Scientist: What is the starting design, and how does it sit on its target?

Colleague: It is a nanobody against a BolA/IbaG family iron-sulfur metabolism protein from Gammaproteobacteria. All structures and binding effects here are predictions, not measurements, and may be mistaken.

The target sequence is: MDLAQLEAEMRSVLDAETVELQQDGNRLTVRVIAACFVGLNRVKRQQKVYAFLNDFIADGTLHAVSIKALAPEESI

The starting nanobody is: QVQLVESGGGLVQAGGSLRLSCAASGSTISDYDMGWYRQAPGKQRELVAVILVNGYPLYADSVEGRSTISSDNAKNTVYLQLSSLKPEDTAVYYCNAEKLPARLGGPPEEYWGQGTQVTVSS

Backbone model:
Amino acid sequence: MDLAQLEAEMRSVLDAETVELQQDGNRLTVRVIAACFVGLNRVKRQQKVYAFLNDFIADGTLHAVSIKALAPEESI
Amino acid sequence: QVQLVESGGGLVQAGGSLRLSCAASGSTISDYDMGWYRQAPGKQRELVAVILVNGYPLYADSVEGRSTISSDNAKNTVYLQLSSLKPEDTAVYYCNAEKLPARLGGPPEEYWGQGTQVTVSS
């Protein structure tokens, strides 16, 4: 799993102002700040982030994912 | 060209249970995030549950602990089991199939069923 490529893809597709990825073995922590999260509840935000990770979860590269998806006004 | 047909709605008393079904045709459900939404009169449509293409279920806070979403790929059908029903669960329930943008994805796709009415009486 290429973290730099994943970060760039998430930043581009989500038009995100912030994408921070930290991998520890088969665990991934994701922090994303993007306007597309405005008006979305927690589940819809998680769904959008999981869309980038489904293949890595399916092939066993990732076992656990922690997601913090914020609208820009929420990132104080 | 995915068609979604919901069924299983109806009138139930509070505390009761229902299982909603969403039969899909035109594509296999395993290619989509399959979701259930609901809309009460005068309110915005809200997500109830989604089962992701990787098989992982996510639930809205309002139904967590009293709902189960599942899929049967052989029947190309998604289910929503609702229990401990409350009058505030009264709504039209819609099935949704969604393919979101991803690093290797094709174009985004979204399809909706016509809905099934759930009415919970006190």

Numbering runs sequentially along each chain, without an antibody scheme. The binder's three CDR loops and part of its framework lie along the target's helical stretch from Arg42 to Ile57. Binder Asp61, Glu98 and Arg103 form salt bridges with target Arg42, Lys44 and Asp55, respectively. This design is our first reference, the running best against which each step is compared.

Scientist: Binder Leu58, in CDR2, rests against target Val43. What does p.Leu58Thr do?

Colleague: Predicted affinity falls, and the variant has no reliable placement on the target. Threonine is shorter and more polar, so it probably covers the valine less well.

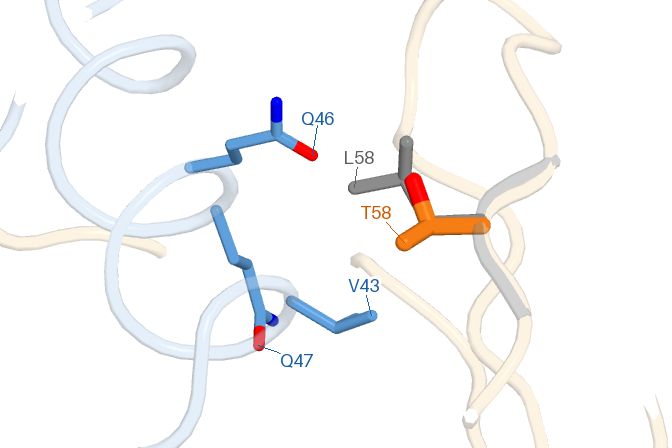
The p.Leu58Thr variant is laid onto the reference pose near target Val43, Gln46 and Gln47, with the old side chain gray, the new one orange and target residues blue. These views use one predicted model apiece and draw its polar contacts as dashes; the description keeps to bonds found in a majority of the models.

Scientist: In CDR1, binder Ile29 has no consistent contact with the target. What about p.Ile29Phe?

Colleague: That replacement is predicted to be neutral. Phenylalanine makes no lasting contact either, so the position seems to lie outside the interface.

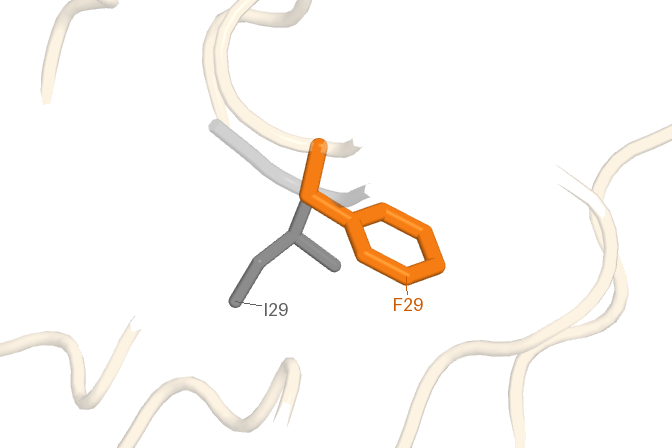
The p.Ile29Phe replacement is shown, with no target residue close enough to draw.

Scientist: Take p.Asn54Thr + p.Leu100Tyr. The binder's Asn54, in CDR2, hydrogen-bonds to the target's own Asn54 and touches target Ile57, while binder Leu100, in CDR3, lies against target Gln47 and Lys48.

Colleague: Predicted affinity is about unchanged. Thr54 keeps both neighbours without the hydrogen bond. Tyr100 hydrogen-bonds to target Lys44 and touches Gln47 and Ala51, and binder Arg103 gains a salt bridge to target Glu9. Gains and losses may cancel, but the two replacements cannot be judged separately.

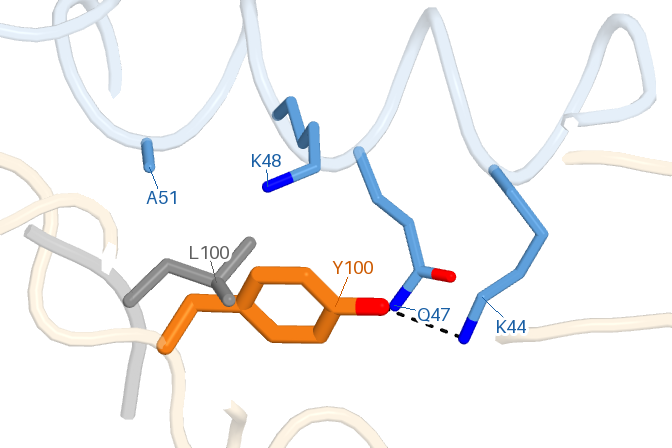
The p.Leu100Tyr replacement is shown with target Lys44, Gln47, Lys48 and Ala51.

Scientist: And p.Val53Thr + p.Asn54Asp? Both binder residues touch target Asn54, and the second also reaches target Ile57.

Colleague: The modelled interface deteriorates, leaving no dependable pose. More polarity and a negative charge may suit this partly hydrophobic patch poorly, though this step alone cannot say which replacement matters.

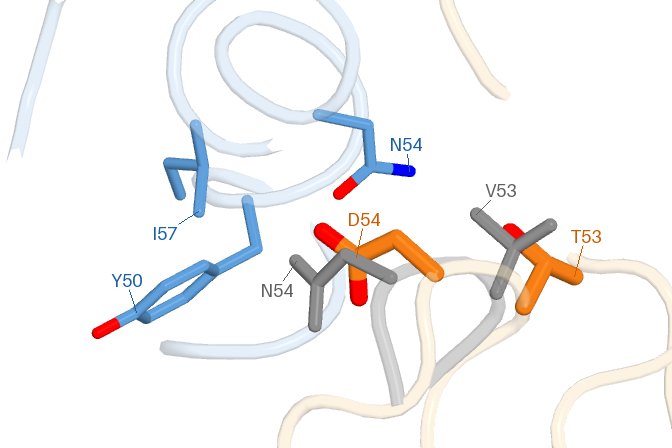
The p.Val53Thr + p.Asn54Asp pair is shown with target Tyr50, Asn54 and Ile57.

Scientist: Binder Asp33, in CDR1, sits against target Gln47 and hydrogen-bonds to it. How does p.Asp33Thr fare?

Colleague: It is predicted to be deleterious, and the binder's position becomes uncertain. Threonine can form hydrogen bonds, but its hydroxyl probably cannot meet the glutamine's amide as the carboxylate does.

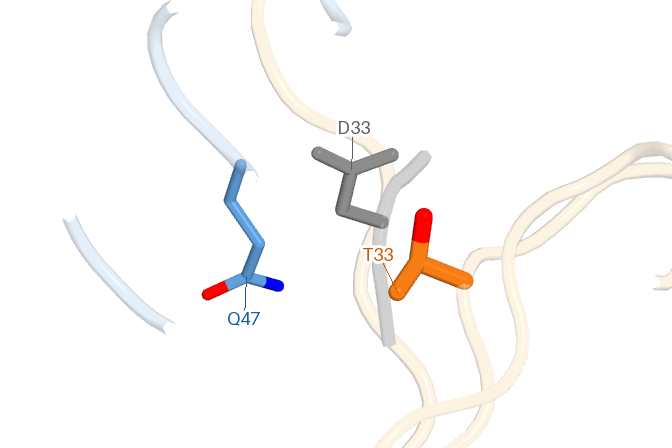
The p.Asp33Thr replacement is shown with target Gln47.

Scientist: In CDR3, binder Glu98 has a salt bridge to target Lys44 and a hydrogen bond to target Gln47. What follows from p.Glu98Gly?

Colleague: Predicted affinity holds roughly level. Glycine loses both contacts, while binder Glu64 picks up a salt bridge to target Arg42. That may compensate, or the original bonds may barely repay the cost of stripping water from charged groups.

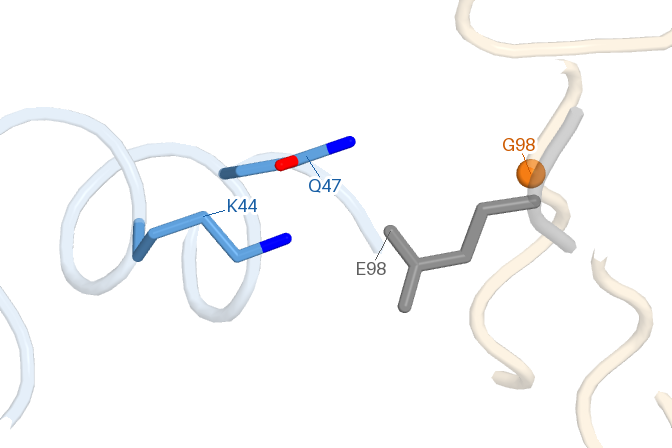
The p.Glu98Gly replacement is shown with target Lys44 and Gln47.

Scientist: Back at binder Leu58, which covers target Val43, what about p.Leu58Asp?

Colleague: That is a large predicted loss, with no trustworthy pose. Aspartate probably both removes hydrophobic contact and puts a charge against a nonpolar surface, which fits its faring worse than threonine.

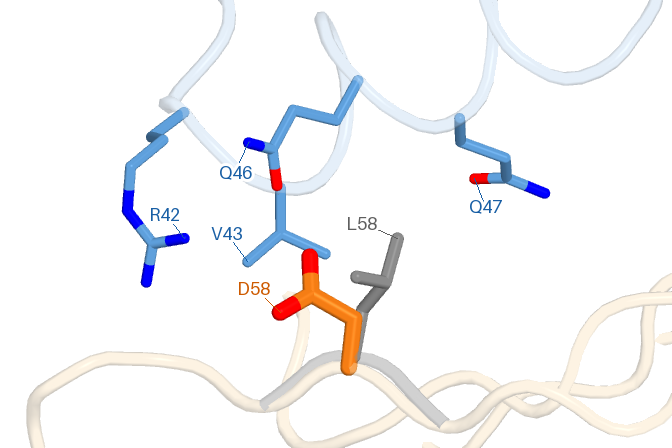
The p.Leu58Asp variant is laid onto the reference pose near target Arg42, Val43, Gln46 and Gln47.

Scientist: What does p.Asn54Asp do alone, where the binder's amide meets target Asn54 and Ile57?

Colleague: Predicted affinity falls, and the pose is again uncertain. Aspartate is nearly the same shape, so charge is the likely cause, perhaps because target Ile57 is nonpolar and target Asp55 is acidic. This replacement could account for the earlier paired loss, leaving the effect of Thr53 unknown.

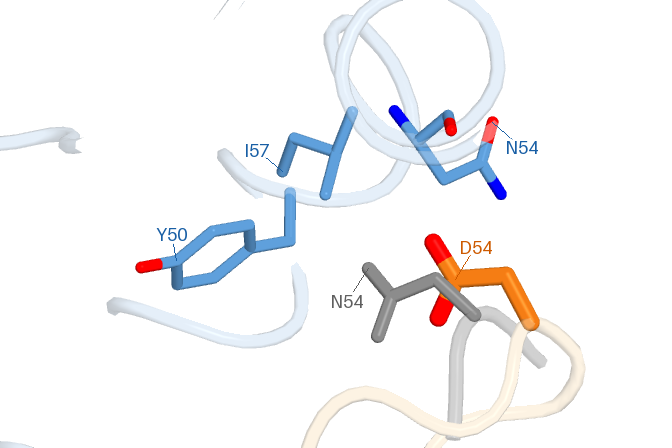
The p.Asn54Asp replacement is shown with target Tyr50, Asn54 and Ile57.

Scientist: How about p.Asp33Trp, at the binder's hydrogen bond to target Gln47?

Colleague: The modelled interface deteriorates, and no convincing arrangement emerges. Tryptophan lacks the carboxylate and may also crowd the target helix.

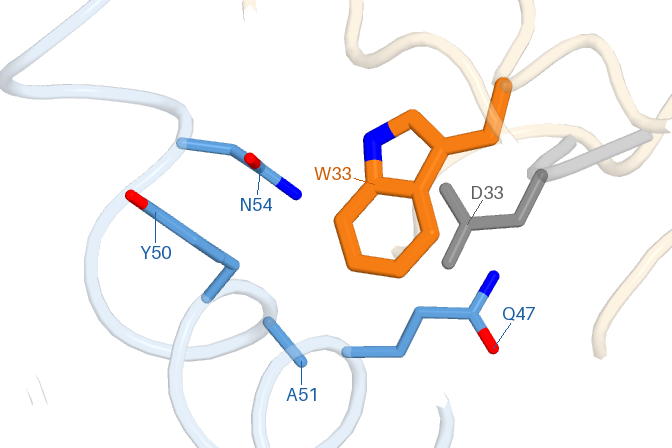
The p.Asp33Trp replacement is shown with target Gln47, Tyr50, Ala51 and Asn54.

Scientist: Consider p.Asp33Gly + p.Tyr59Leu. Binder Asp33 bonds to target Gln47, and binder Tyr59, in CDR2, has a backbone hydrogen bond with target Arg42.

Colleague: Together they give a predicted loss and an unreliable pose. Losing the aspartate is a plausible cause, given the other replacements there, but leucine's share is not isolated.

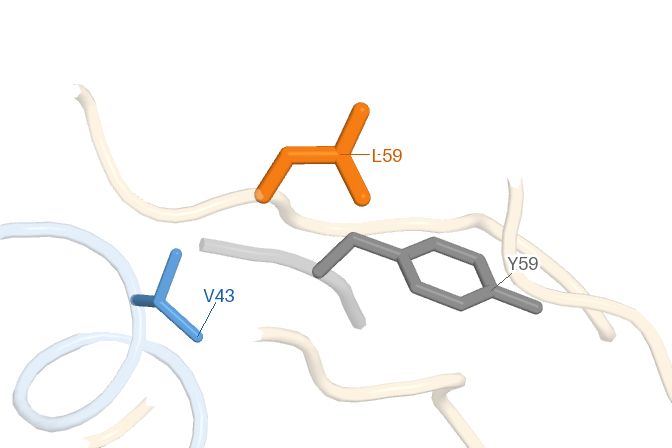
The p.Tyr59Leu replacement is shown with target Val43.

Scientist: And p.Tyr59Arg by itself, at that same backbone bond to target Arg42?

Colleague: It is predicted to be neutral. Arg59 keeps the bond, presumably because a main-chain interaction does not need the tyrosine ring.

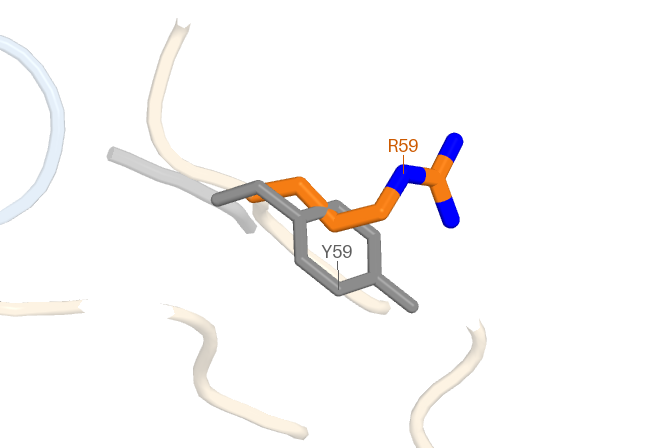
The p.Tyr59Arg replacement is shown, with no target residue near enough to draw.

Scientist: What happens with p.Glu98Asp, where the binder's glutamate engages target Lys44 and Gln47?

Colleague: Predicted affinity falls, and the binder no longer settles clearly on the target. Since glycine is tolerated, lost bonds alone cannot explain it. The shorter side chain may hold a charge in the interface without reaching its partners.

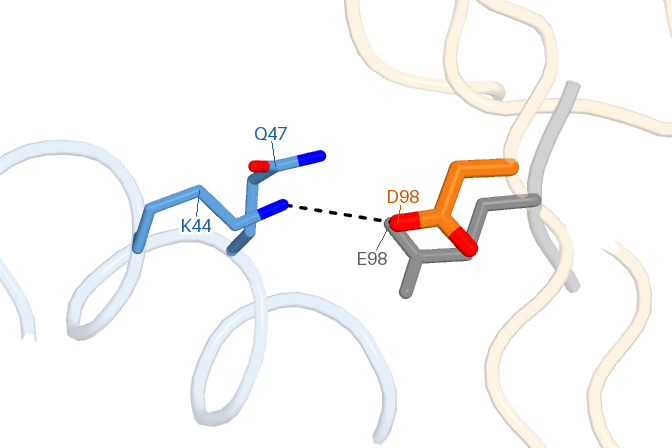
The p.Glu98Asp replacement is shown with target Lys44 and Gln47.

Scientist: Binder Ala102, in CDR3, leans on target Phe52. What does p.Ala102Gly do?

Colleague: It brings a large predicted gain and becomes the reference. Gly102 only grazes target Ala51 and Phe52, but binder Arg103 now touches target Leu6 and forms a salt bridge with Glu9. Binder Glu64 also pairs with target Arg42. Glycine's backbone freedom may let the loop settle better, so that the benefit arrives through other residues.

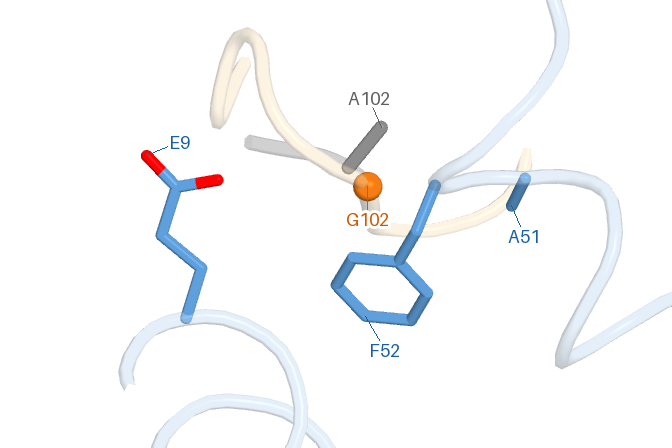
The p.Ala102Gly replacement is shown with target Glu9, Ala51 and Phe52.

Scientist: With Gly102 in place, take p.Asn54Val + p.Tyr56Ile in CDR2. Binder Asn54 bonds to target Asn54 and touches Ile57, and binder Tyr56 lies against target Tyr50.

Colleague: The modelled interface improves, and both replacements enter the reference. Val54 keeps its two neighbours without the hydrogen bond, and Ile56 touches target Tyr50 and Ile57. Binder Asp33 regains close contact with target Gln47, while binder Glu64 loses its salt bridge. A hydrophobic cluster around target Ile57 probably helps, though neither replacement can take the credit alone.

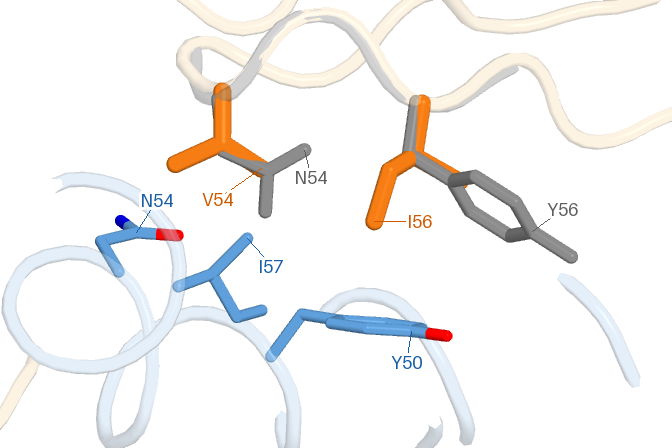
The p.Asn54Val + p.Tyr56Ile pair is shown with target Tyr50, Asn54 and Ile57.

Scientist: Binder Ile56 now spans target Tyr50 and Ile57. What about p.Ile56Phe?

Colleague: That is predicted to be deleterious. Phe56 keeps target Tyr50 but loses Ile57, resembling the original tyrosine. A branched aliphatic side chain seems to fit here better than a flat ring.

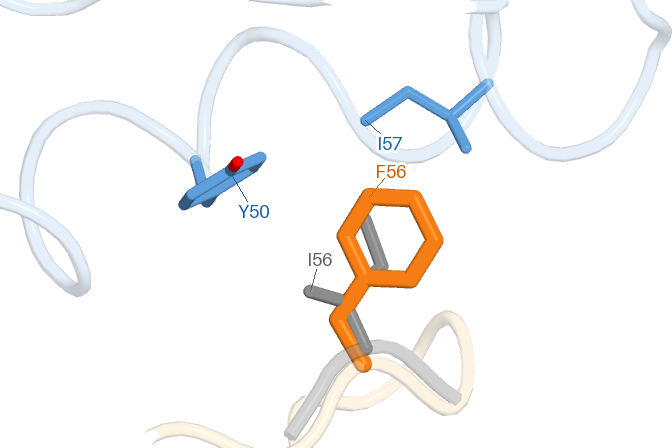
The p.Ile56Phe replacement is shown with target Tyr50 and Ile57.

Scientist: In the reference, binder Arg103 lies against target Glu9, Phe52 and Phe56, with a salt bridge to Glu9. How does p.Arg103Lys fare?

Colleague: Predicted affinity rises, and the reference takes on the lysine. It touches the same three residues, without the salt bridge. Elsewhere, binder Leu47 gains a backbone hydrogen bond with target Asn41, binder Leu58 trades target Val43 for Gln46, and binder Glu64 pairs with target Arg42 again. Binder Asp33 loosens against target Gln47, and binder Ile56 leaves target Tyr50. The slimmer side chain may let the whole binder reseat, but the local contacts do not explain the gain.

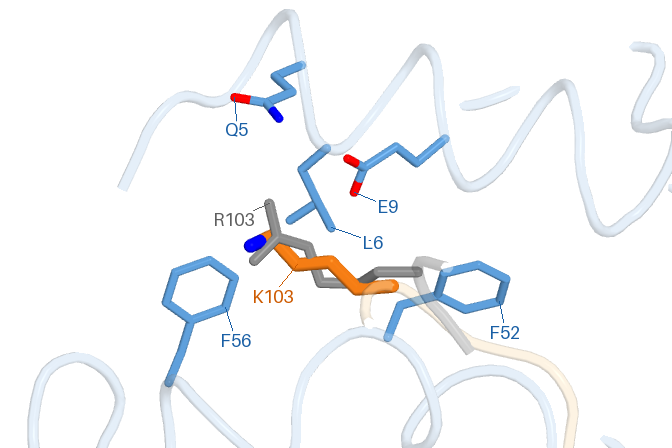
The p.Arg103Lys replacement is shown with target Gln5, Leu6, Glu9, Phe52 and Phe56.

Scientist: What about p.Glu98Gln + p.Gly102Ile? Binder Glu98 still engages target Lys44 and Gln47, and binder Gly102 just brushes target Ala51 and Phe52.

Colleague: The pair is predicted to be neutral, so the reference stays. Gln98 hydrogen-bonds to both partners, and Ile102 presses against target Ala51 and Phe52. Binder Leu52 and Leu100 add contacts with target Gln47 and Ala51, respectively, but binder Lys103 loses both target phenylalanines. These shifts may offset each other. Position 102 can apparently take bulk in this combination, so glycine's earlier gain is probably not just about size.

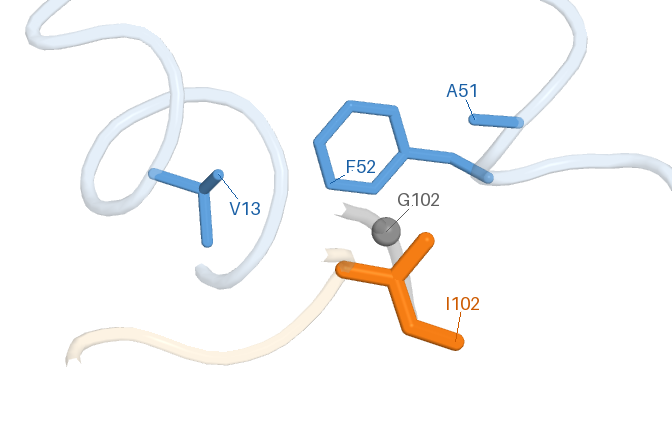
The p.Gly102Ile replacement is shown with target Val13, Ala51 and Phe52.

Scientist: Binder Leu52, in CDR2, sits against target Tyr50. What does p.Leu52Ile do?

Colleague: The modelled interface deteriorates. Ile52 still touches target Tyr50, and binder Ile56 and Leu58 return to target Tyr50 and Val43. However, the binder loses its contacts with target Asn41 and Gln46, along with the salt bridge from its Glu64. Branching nearer the backbone may undo the seating that comes with Lys103.

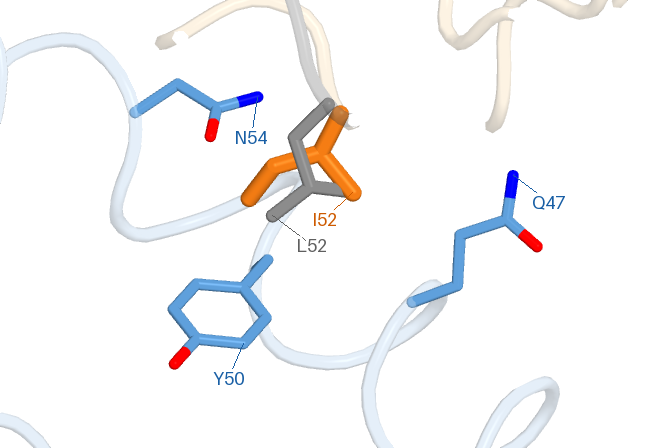
The p.Leu52Ile replacement is shown with target Gln47, Tyr50 and Asn54.

Scientist: Which design comes out best overall?

Colleague: The one carrying p.Asn54Val + p.Tyr56Ile + p.Ala102Gly + p.Arg103Lys. It shows a large predicted gain over the start, and its interface is modelled with confidence.

Its sequence is: QVQLVESGGGLVQAGGSLRLSCAASGSTISDYDMGWYRQAPGKQRELVAVILVVGIPLYADSVEGRSTISSDNAKNTVYLQLSSLKPEDTAVYYCNAEKLPGKLGGPPEEYWGQGTQVTVSS

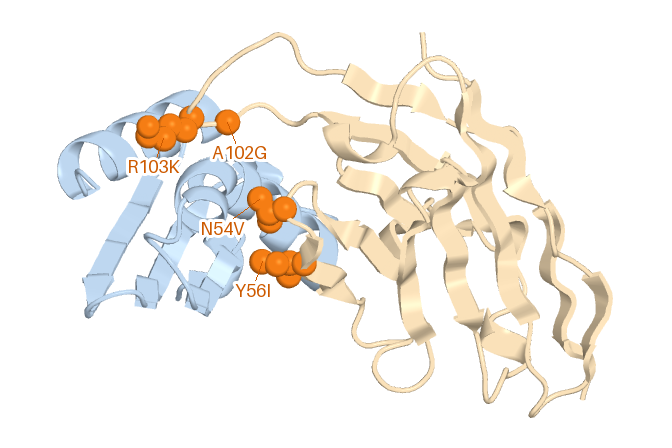
The whole final complex is shown with the target pale blue, the binder pale orange and side chains that differ from the start as orange spheres.

Scientist: So what does this target want from a binder?

Colleague: The predictions favor polar partners at one end of the helical stretch and hydrophobic cover further along. Target Arg42 pairs with binder Asp61 and Glu64 and with the backbone at binder position 59. Target Lys44 and Gln47 take hydrogen bonds from binder Tyr37 and Asp33, respectively, and that aspartate is worth keeping. Binder Glu98 serves both, although its charge appears dispensable.

Around target Tyr50, Asn54 and Ile57, the predictions favor aliphatic binder residues: leucine at 52 and 58, and valine at 54 together with isoleucine at 56. In CDR3, they favor glycine at 102 and lysine at 103, lying against target Glu9, Phe52 and Phe56.

On the binder, they argue against aspartate at 54, 58 or 98, threonine at 58, phenylalanine at 56, isoleucine at 52, and giving up Asp33.